Designing a nanobody against TsaE

A protein surface that mixes hydrophobic side chains, exposed backbone and basic residues poses a chemical problem: a binder must cover the greasy parts without stranding the polar groups. Here that surface belongs to TsaE, a tRNA threonylcarbamoyladenosine biosynthesis protein from Gammaproteobacteria, and the binder is a nanobody. Every structure and binding outcome below comes from computation, not measurement.

Target sequence: MKKYLPSTEATEQFGAALWTLLPEKGVIFLQGDLGMGKTTLVRGFLRASGFKGAVKSPTFTLVEEYTLGERKIFHFDLYRLNDPEELEWIGIRDYFEQNCLCFIEWAERGTGFLPQPELIISLTAEGLGRNIRFNTVSHD

Starting nanobody: QVQLVESGGGLVQAGGSLRLSCAASGFTISEAILAWYRQAPGKEREWVAAIFALLNNTKYADSVKGRFTISRDNAKNTVYLQMNSLKPEDTAVYYCYVDDEDEYWGQGTQVTVSA

The two are predicted to dock like this:
Amino acid sequence: MKKYLPSTEATEQFGAALWTLLPEKGVIFLQGDLGMGKTTLVRGFLRASGFKGAVKSPTFTLVEEYTLGERKIFHFDLYRLNDPEELEWIGIRDYFEQNCLCFIEWAERGTGFLPQPELIISLTAEGLGRNIRFNTVSHD
Amino acid sequence: QVQLVESGGGLVQAGGSLRLSCAASGFTISEAILAWYRQAPGKEREWVAAIFALLNNTKYADSVKGRFTISRDNAKNTVYLQMNSLKPEDTAVYYCYVDDEDEYWGQGTQVTVSA
Repeated sequence: MKKYLPSTEATEQFGAALWTLLPEKGVIFLQGDLGMGKTTLVRGFLRASGFKGAVKSPTFTLVEEYTLGERKIFHFDLYRLNDPEELEWIGIRDYFEQNCLCFIEWAERGTGFLPQPELIISLTAEGLGRNIRFNTVSHD
Repeated sequence: QVQLVESGGGLVQAGGSLRLSCAASGFTISEAILAWYRQAPGKEREWVAAIFALLNNTKYADSVKGRFTISRDNAKNTVYLQMNSLKPEDTAVYYCYVDDEDEYWGQGTQVTVSA
């Protein structure tokens, strides 16, 4: 699946639509260069969920946690990760065992230490806007 | 060229069942976002059910969980909404929605549930 997003507002609106589409639990990789709208997409999703607080980029904090009643949403950004083994040091597997949906930006920086994602969302430039693409990982 | 043709609406007594169909032409639904929306007189349009076909993941509005089932048949390029245990509150125009590269809406089909 592929869709054109003409603006930041369209990206946020599409993120909001994902609230009705994504599973309640699992791991989602967000791919795209810096500034392609990965965090904007997550912001839209969180707004649609009813979360009222500030939505912060996790670039410097590694992870931001959002609590929605009994559910949790974790938003990771591995851009500043120096060594994938650092994920073991922070106990990243404990996050994935919770009743949570995890968005992971820059997942390639954590190769070998991340679970197989339910979905890969890719944002790329096209003209003045962005293309969003959705892919799954094949299994037998 | 893209068309969505809805059918299966009508009048039914409370507790009854209806099955809505939405036949798509001009594109393939196999990886699309597929949904049903409804609009009752004097109310805003509301989301009812969705399939993200790529994930084969289904979600339902709380008001219809356990009573409605969204499904698809890729060979017929058709989306369905099975509506069981219908209530008067389910009375509305039901719209098929498909989103892939572009968004498409059906013309709507009336469902009327009498007490």

Numbering runs sequentially along each chain, not by an antibody scheme. Each variant is made from and compared with the parent, the best design so far.

1. Problem: Label the L54M variant as a gain, a loss or neutral for predicted binding. Solution: Neutral, so the parent stays. Leu54, in the binder's CDR2 loop, rests against target Phe134 and Thr136. The longer methionine also reaches target Asn135, while binder Lys59 loses contact with target Leu21. Either hydrophobic side chain seems to suit this spot.

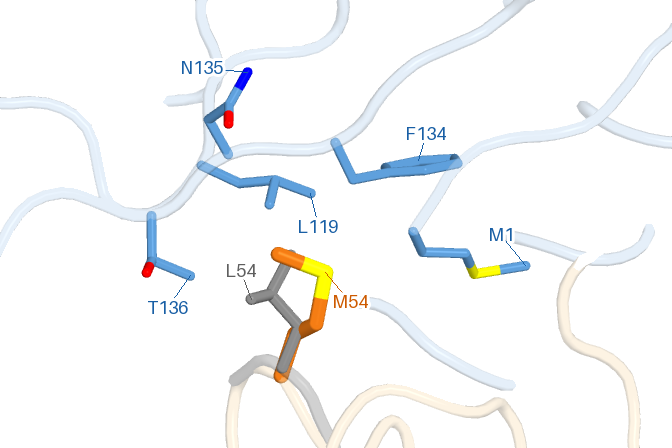
L54M is shown with the old side chain gray, the new one orange, and target residues, including Phe134, Asn135 and Thr136, blue. The close-ups each come from a single predicted structure, whose polar contacts are dashed; the discussion ignores those that don't recur across predictions.

2. Problem: What's the verdict on L55I? Solution: Favourable: predicted binding improves, and Ile55 is carried forward. Both isomers at this CDR2 position lie against target Leu119, and binder Lys59 loses its hydrogen bond to the target's Leu22 backbone. Isoleucine's shape may fit better, but the contacts do not explain the gain.

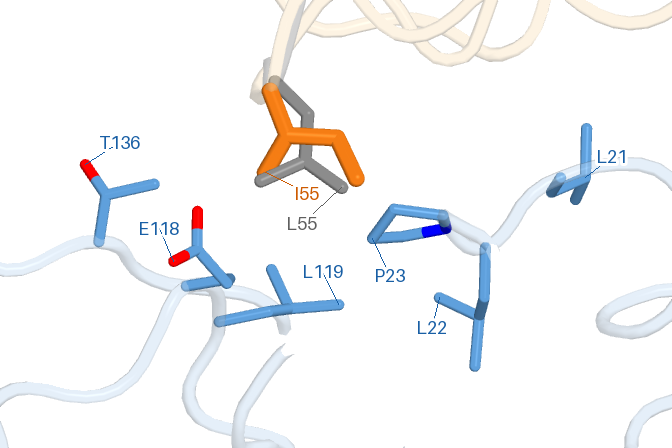
L55I is shown near target Leu22, Pro23 and Leu119.

3. Problem: Would you expect I55V to loosen the binder's hold? Solution: Yes, the predicted hold loosens greatly, and Ile55 stays. Isoleucine contacts target Leu119, whereas the valine variant cannot be placed reliably on the target. Valine keeps the branching but is one carbon shorter, suggesting that reach matters here.

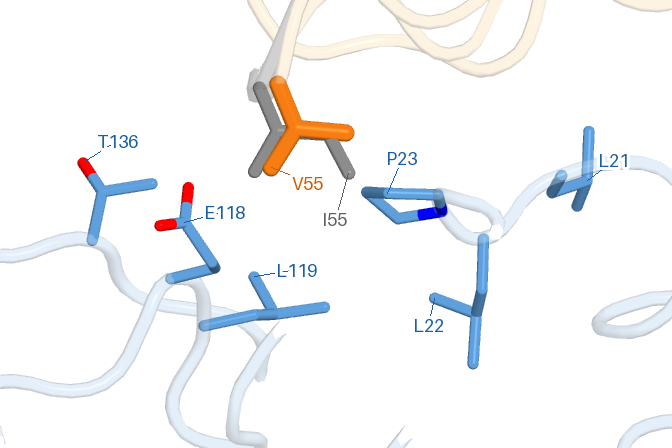
I55V is shown near target Pro23, Glu118 and Leu119.

4. Problem: How should I33V+N57K rank against the parent in predicted binding? Solution: Far below it, so neither substitution is kept. In the parent, CDR1 Ile33 nestles against target Met1, Phe14 and Leu21, while CDR2 Asn57 touches target Pro23 and hydrogen-bonds to the backbone of Leu21 and Leu22. The variant has no dependable binding arrangement. Reduced hydrophobic contact, loss of the amide's hydrogen bonds, or both could be responsible.

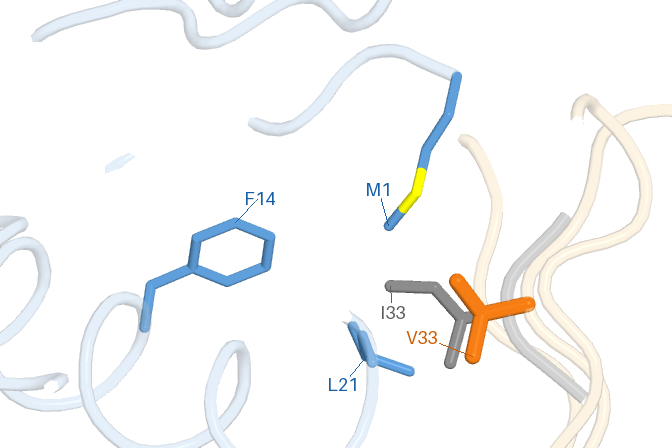
I33V is shown with target Met1, Phe14 and Leu21.

5. Problem: Is predicted binding impaired by F52G? Solution: Yes, severely, and the parent stands. Phe52 in CDR2 covers target Leu21, Leu22 and Phe134; with glycine, no convincing complex emerges. Removing the side chain probably leaves a hydrophobic gap and may make the loop floppier.

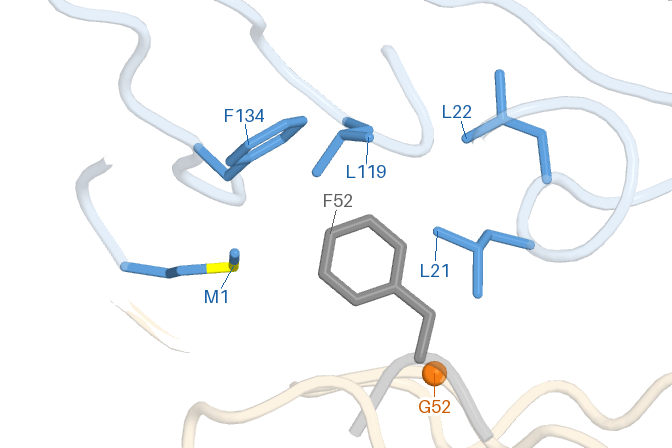
F52G is overlaid on the parent's pose, near target Leu21, Leu22 and Phe134.

6. Problem: Suppose A50H+N57R is swapped in. Would that be an upgrade? Solution: No, a predicted downgrade, and both are dropped. In CDR2, His50 presses on target Thr20 and Leu21, which Ala50 only grazes. Arg57 still meets target Pro23 but lacks asparagine's hydrogen bonds to the Leu21 and Leu22 backbone. Binder Trp47 and Phe52 also lose contact with target Thr20 and Leu22, respectively, and binder Lys59 loses its bond to the target's Trp19 backbone. The bulkier pair may displace its neighbours.

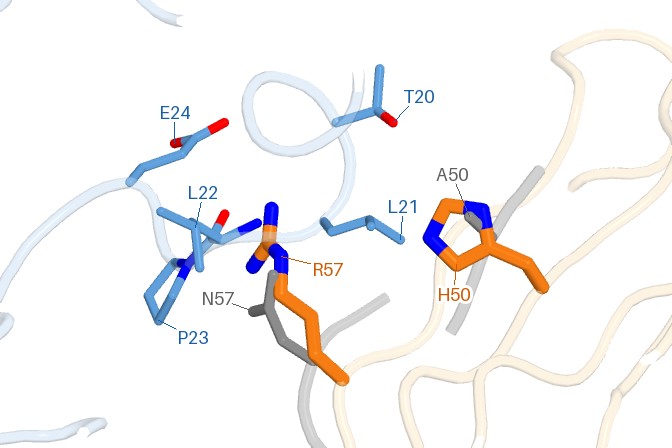
A50H+N57R is shown along the target stretch from Thr20 to Glu24.

7. Problem: Label L34M+A53P as a gain, a loss or neutral for predicted binding. Solution: A large loss, leaving the parent in place. Neither Leu34 in CDR1 nor Ala53 in CDR2 steadily touches the target, so contacts cannot explain why the variant's placement becomes uncertain. Proline might distort CDR2, or methionine might disturb the nanobody's interior.

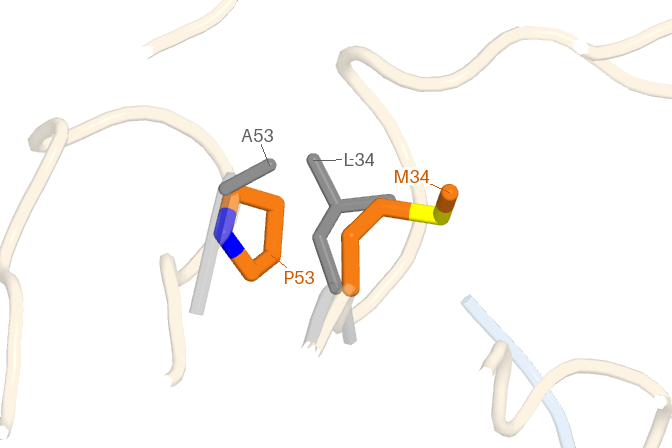
L34M+A53P is overlaid on the parent's pose, with no target residue close enough to draw.

8. Problem: What's the verdict on F52Y+D100I? Solution: Unfavourable, with much weaker predicted binding, so the parent stays. Binder Phe52 lies against target Leu21, Leu22 and Phe134, while Asp100 in CDR3 only brushes target Met1. The variant finds no reliable position. Tyrosine's hydroxyl may be costly to bury among hydrophobic groups, although an effect of Ile100 cannot be excluded.

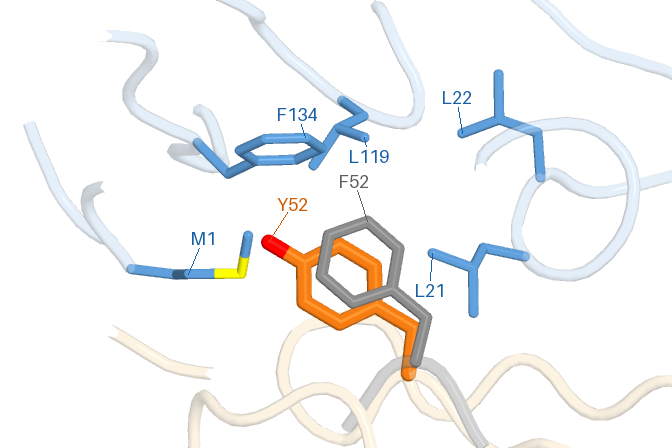
F52Y is shown near target Leu21, Leu22 and Phe134.

9. Problem: Would you expect L54I+K59R to loosen the binder's hold? Solution: No, the predicted hold tightens, and both CDR2 substitutions join the parent. Ile54 keeps contact with target Phe134 and Thr136 but gives up Asn135. Arg59, like lysine, lies against target Thr20 and Leu21 and hydrogen-bonds to the Trp19 backbone, and it also restores the bond to Leu22. Its broad guanidinium group may bridge these backbone sites better, despite the like charge of target Arg71 nearby. Neither substitution is tested alone, so the credit belongs to the pair.

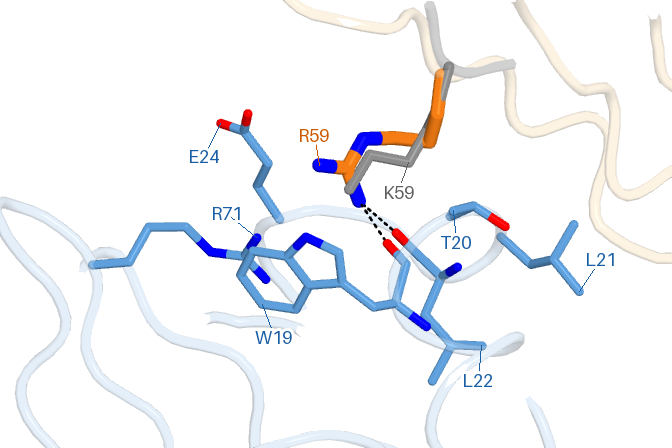
K59R is shown with target Trp19, Thr20, Leu21, Leu22 and Arg71.

10. Problem: How should I54D rank against the parent in predicted binding? Solution: Far below it, and Ile54 is retained. Isoleucine leans on target Phe134 and Thr136, whereas the aspartate variant yields no trustworthy complex. A carboxylate probably pays too much to shed its water beside the aromatic ring.

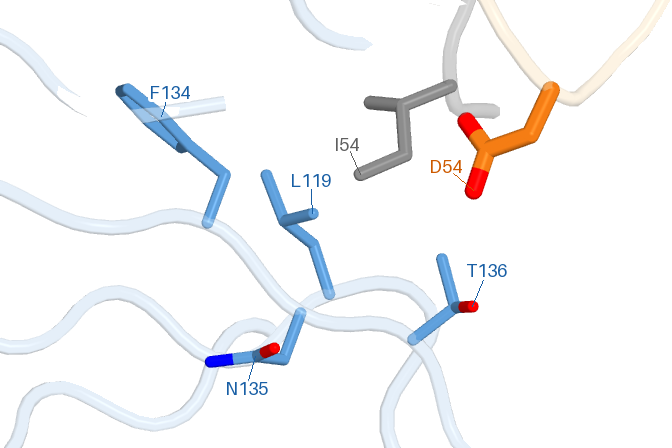
I54D is overlaid on the parent's pose, near target Phe134, Asn135 and Thr136.

11. Problem: Is predicted binding impaired by F52L+D100N? Solution: Not at all; it is enhanced, and this variant becomes the parent. Binder Leu52 keeps target Leu21 and Phe134 but no longer reaches Leu22 or Leu119, while binder Ile54 gains target Asn135. Asn100, like aspartate, only skims target Met1, Lys2 and Lys3. Leucine may fit more comfortably, or removing a charge may help CDR3, but the contacts do not settle which.

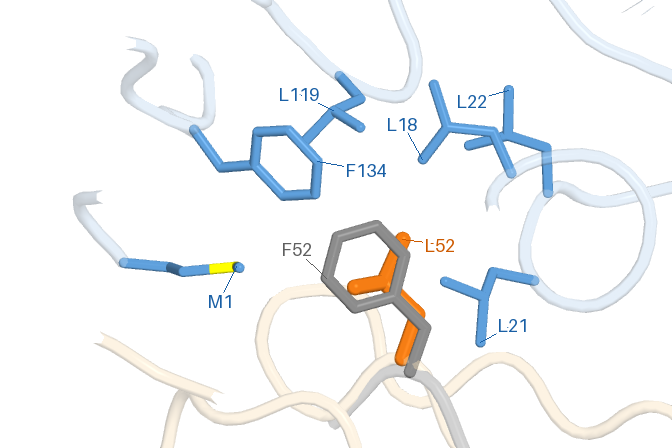
F52L is shown near target Leu21, Leu22, Leu119 and Phe134.

12. Problem: Suppose D99E+N100P is swapped in. Would that be an upgrade? Solution: No, it is predicted to be more of a wash, and the parent stays. In CDR3, Glu99 preserves aspartate's packing and salt bridge with target Lys3, and Pro100 remains peripheral. Binder Glu103 gains a salt bridge to that lysine, and binder Asn57 a hydrogen bond to the target's Leu22 backbone. Added contacts need not bring a net benefit.

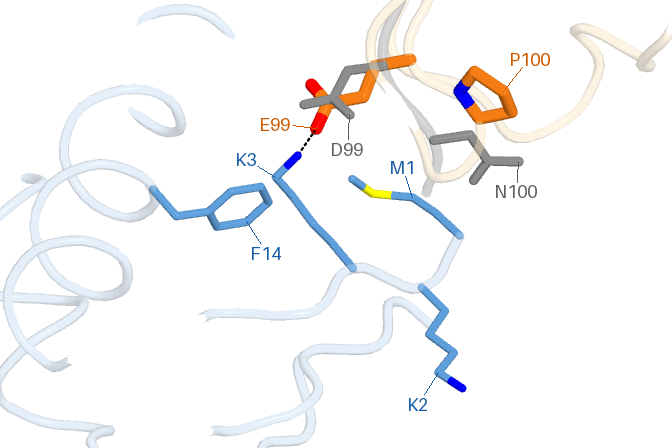
D99E+N100P is shown with target Met1, Lys2, Lys3 and Phe14.

13. Problem: Label D99P+D102H as a gain, a loss or neutral for predicted binding. Solution: A large loss, so neither is kept. The parent's Asp99 forms a salt bridge with target Lys3, which binder Asp102 touches lightly. With both CDR3 acids replaced, the binding arrangement is uncertain. Lost charge pairing is a plausible cause, though proline could also reshape the loop.

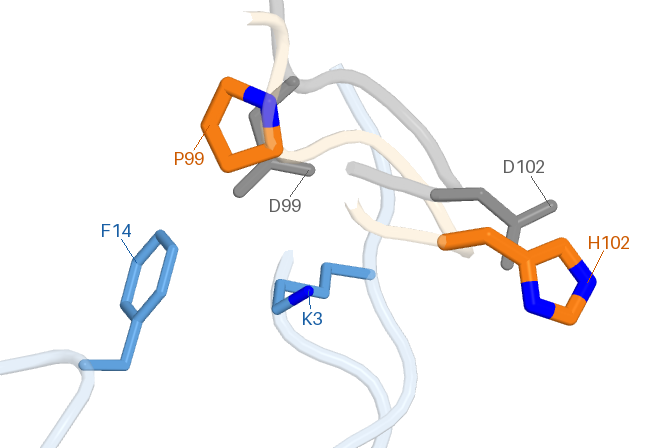
D99P+D102H is shown with target Lys3 and Phe14.

14. Problem: What's the verdict on L52F+R59Y? Solution: Unfavourable, with far weaker predicted binding, and the parent is unchanged. Binder Leu52 contacts target Leu21 and Phe134, and binder Arg59 bonds to the target backbone at Trp19 and Leu22. The variant cannot be positioned with confidence. Because earlier parents accommodate Phe52, suspicion falls on tyrosine, whose rigid ring and lone hydroxyl may replace arginine poorly.

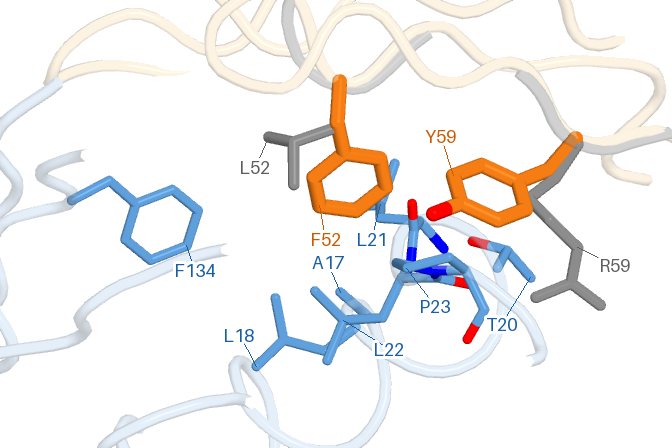
L52F+R59Y is overlaid on the parent's pose, near target Thr20, Leu21, Leu22 and Phe134.

15. Problem: Would you expect L52V+R59M to loosen the binder's hold? Solution: Yes, the predicted hold loosens greatly, and the parent remains. No credible complex emerges. Valine may fall short of target Leu21 and Phe134, which Leu52 reaches, and methionine cannot donate Arg59's hydrogen bonds to the target backbone. Their separate effects are unknown.

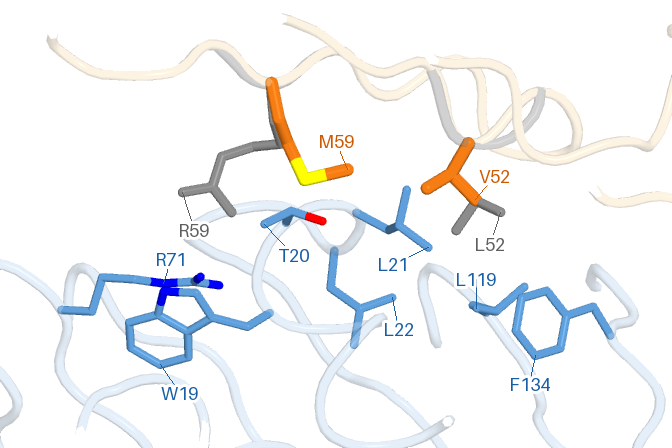
L52V+R59M is overlaid on the parent's pose, near target Trp19, Leu21, Leu22 and Phe134.

The best design overall is variant 11, carrying F52L+L54I+L55I+K59R+D100N. Its predicted binding is far better than the starting nanobody's, although confidence in its modelled interface is only moderate.

Final nanobody: QVQLVESGGGLVQAGGSLRLSCAASGFTISEAILAWYRQAPGKEREWVAAILAIINNTRYADSVKGRFTISRDNAKNTVYLQMNSLKPEDTAVYYCYVDNEDEYWGQGTQVTVSA

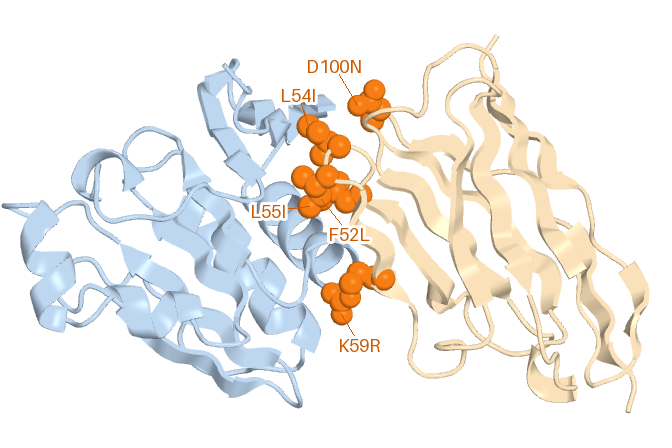
The final complex shows the target in pale blue and the binder in pale orange, with side chains that differ from the start as orange spheres.

For this target, the predictions favour a hydrophobic centre with well-matched side chains. Binder Ile33 covers target Met1, Phe14 and Leu21, and framework Trp47 meets target Thr20. In CDR2, Leu52, Ile54 and Ile55 together cover target Leu21, Leu119 and Phe134 through Thr136, where medium-sized aliphatic residues appear to fit well.

Around that centre, the predictions favour hydrogen-bond donors, binder Asn57 and Arg59, for the target backbone between Trp19 and Leu22, and an acid at binder position 99 for target Lys3. They argue against shrinking binder position 52 to glycine or 55 to valine, and against aspartate at 54. With less certainty, because the evidence comes from paired substitutions, they also discourage extra bulk at 50 and 57, tyrosine or valine at 52, tyrosine or methionine at 59, and proline at 53 or 99.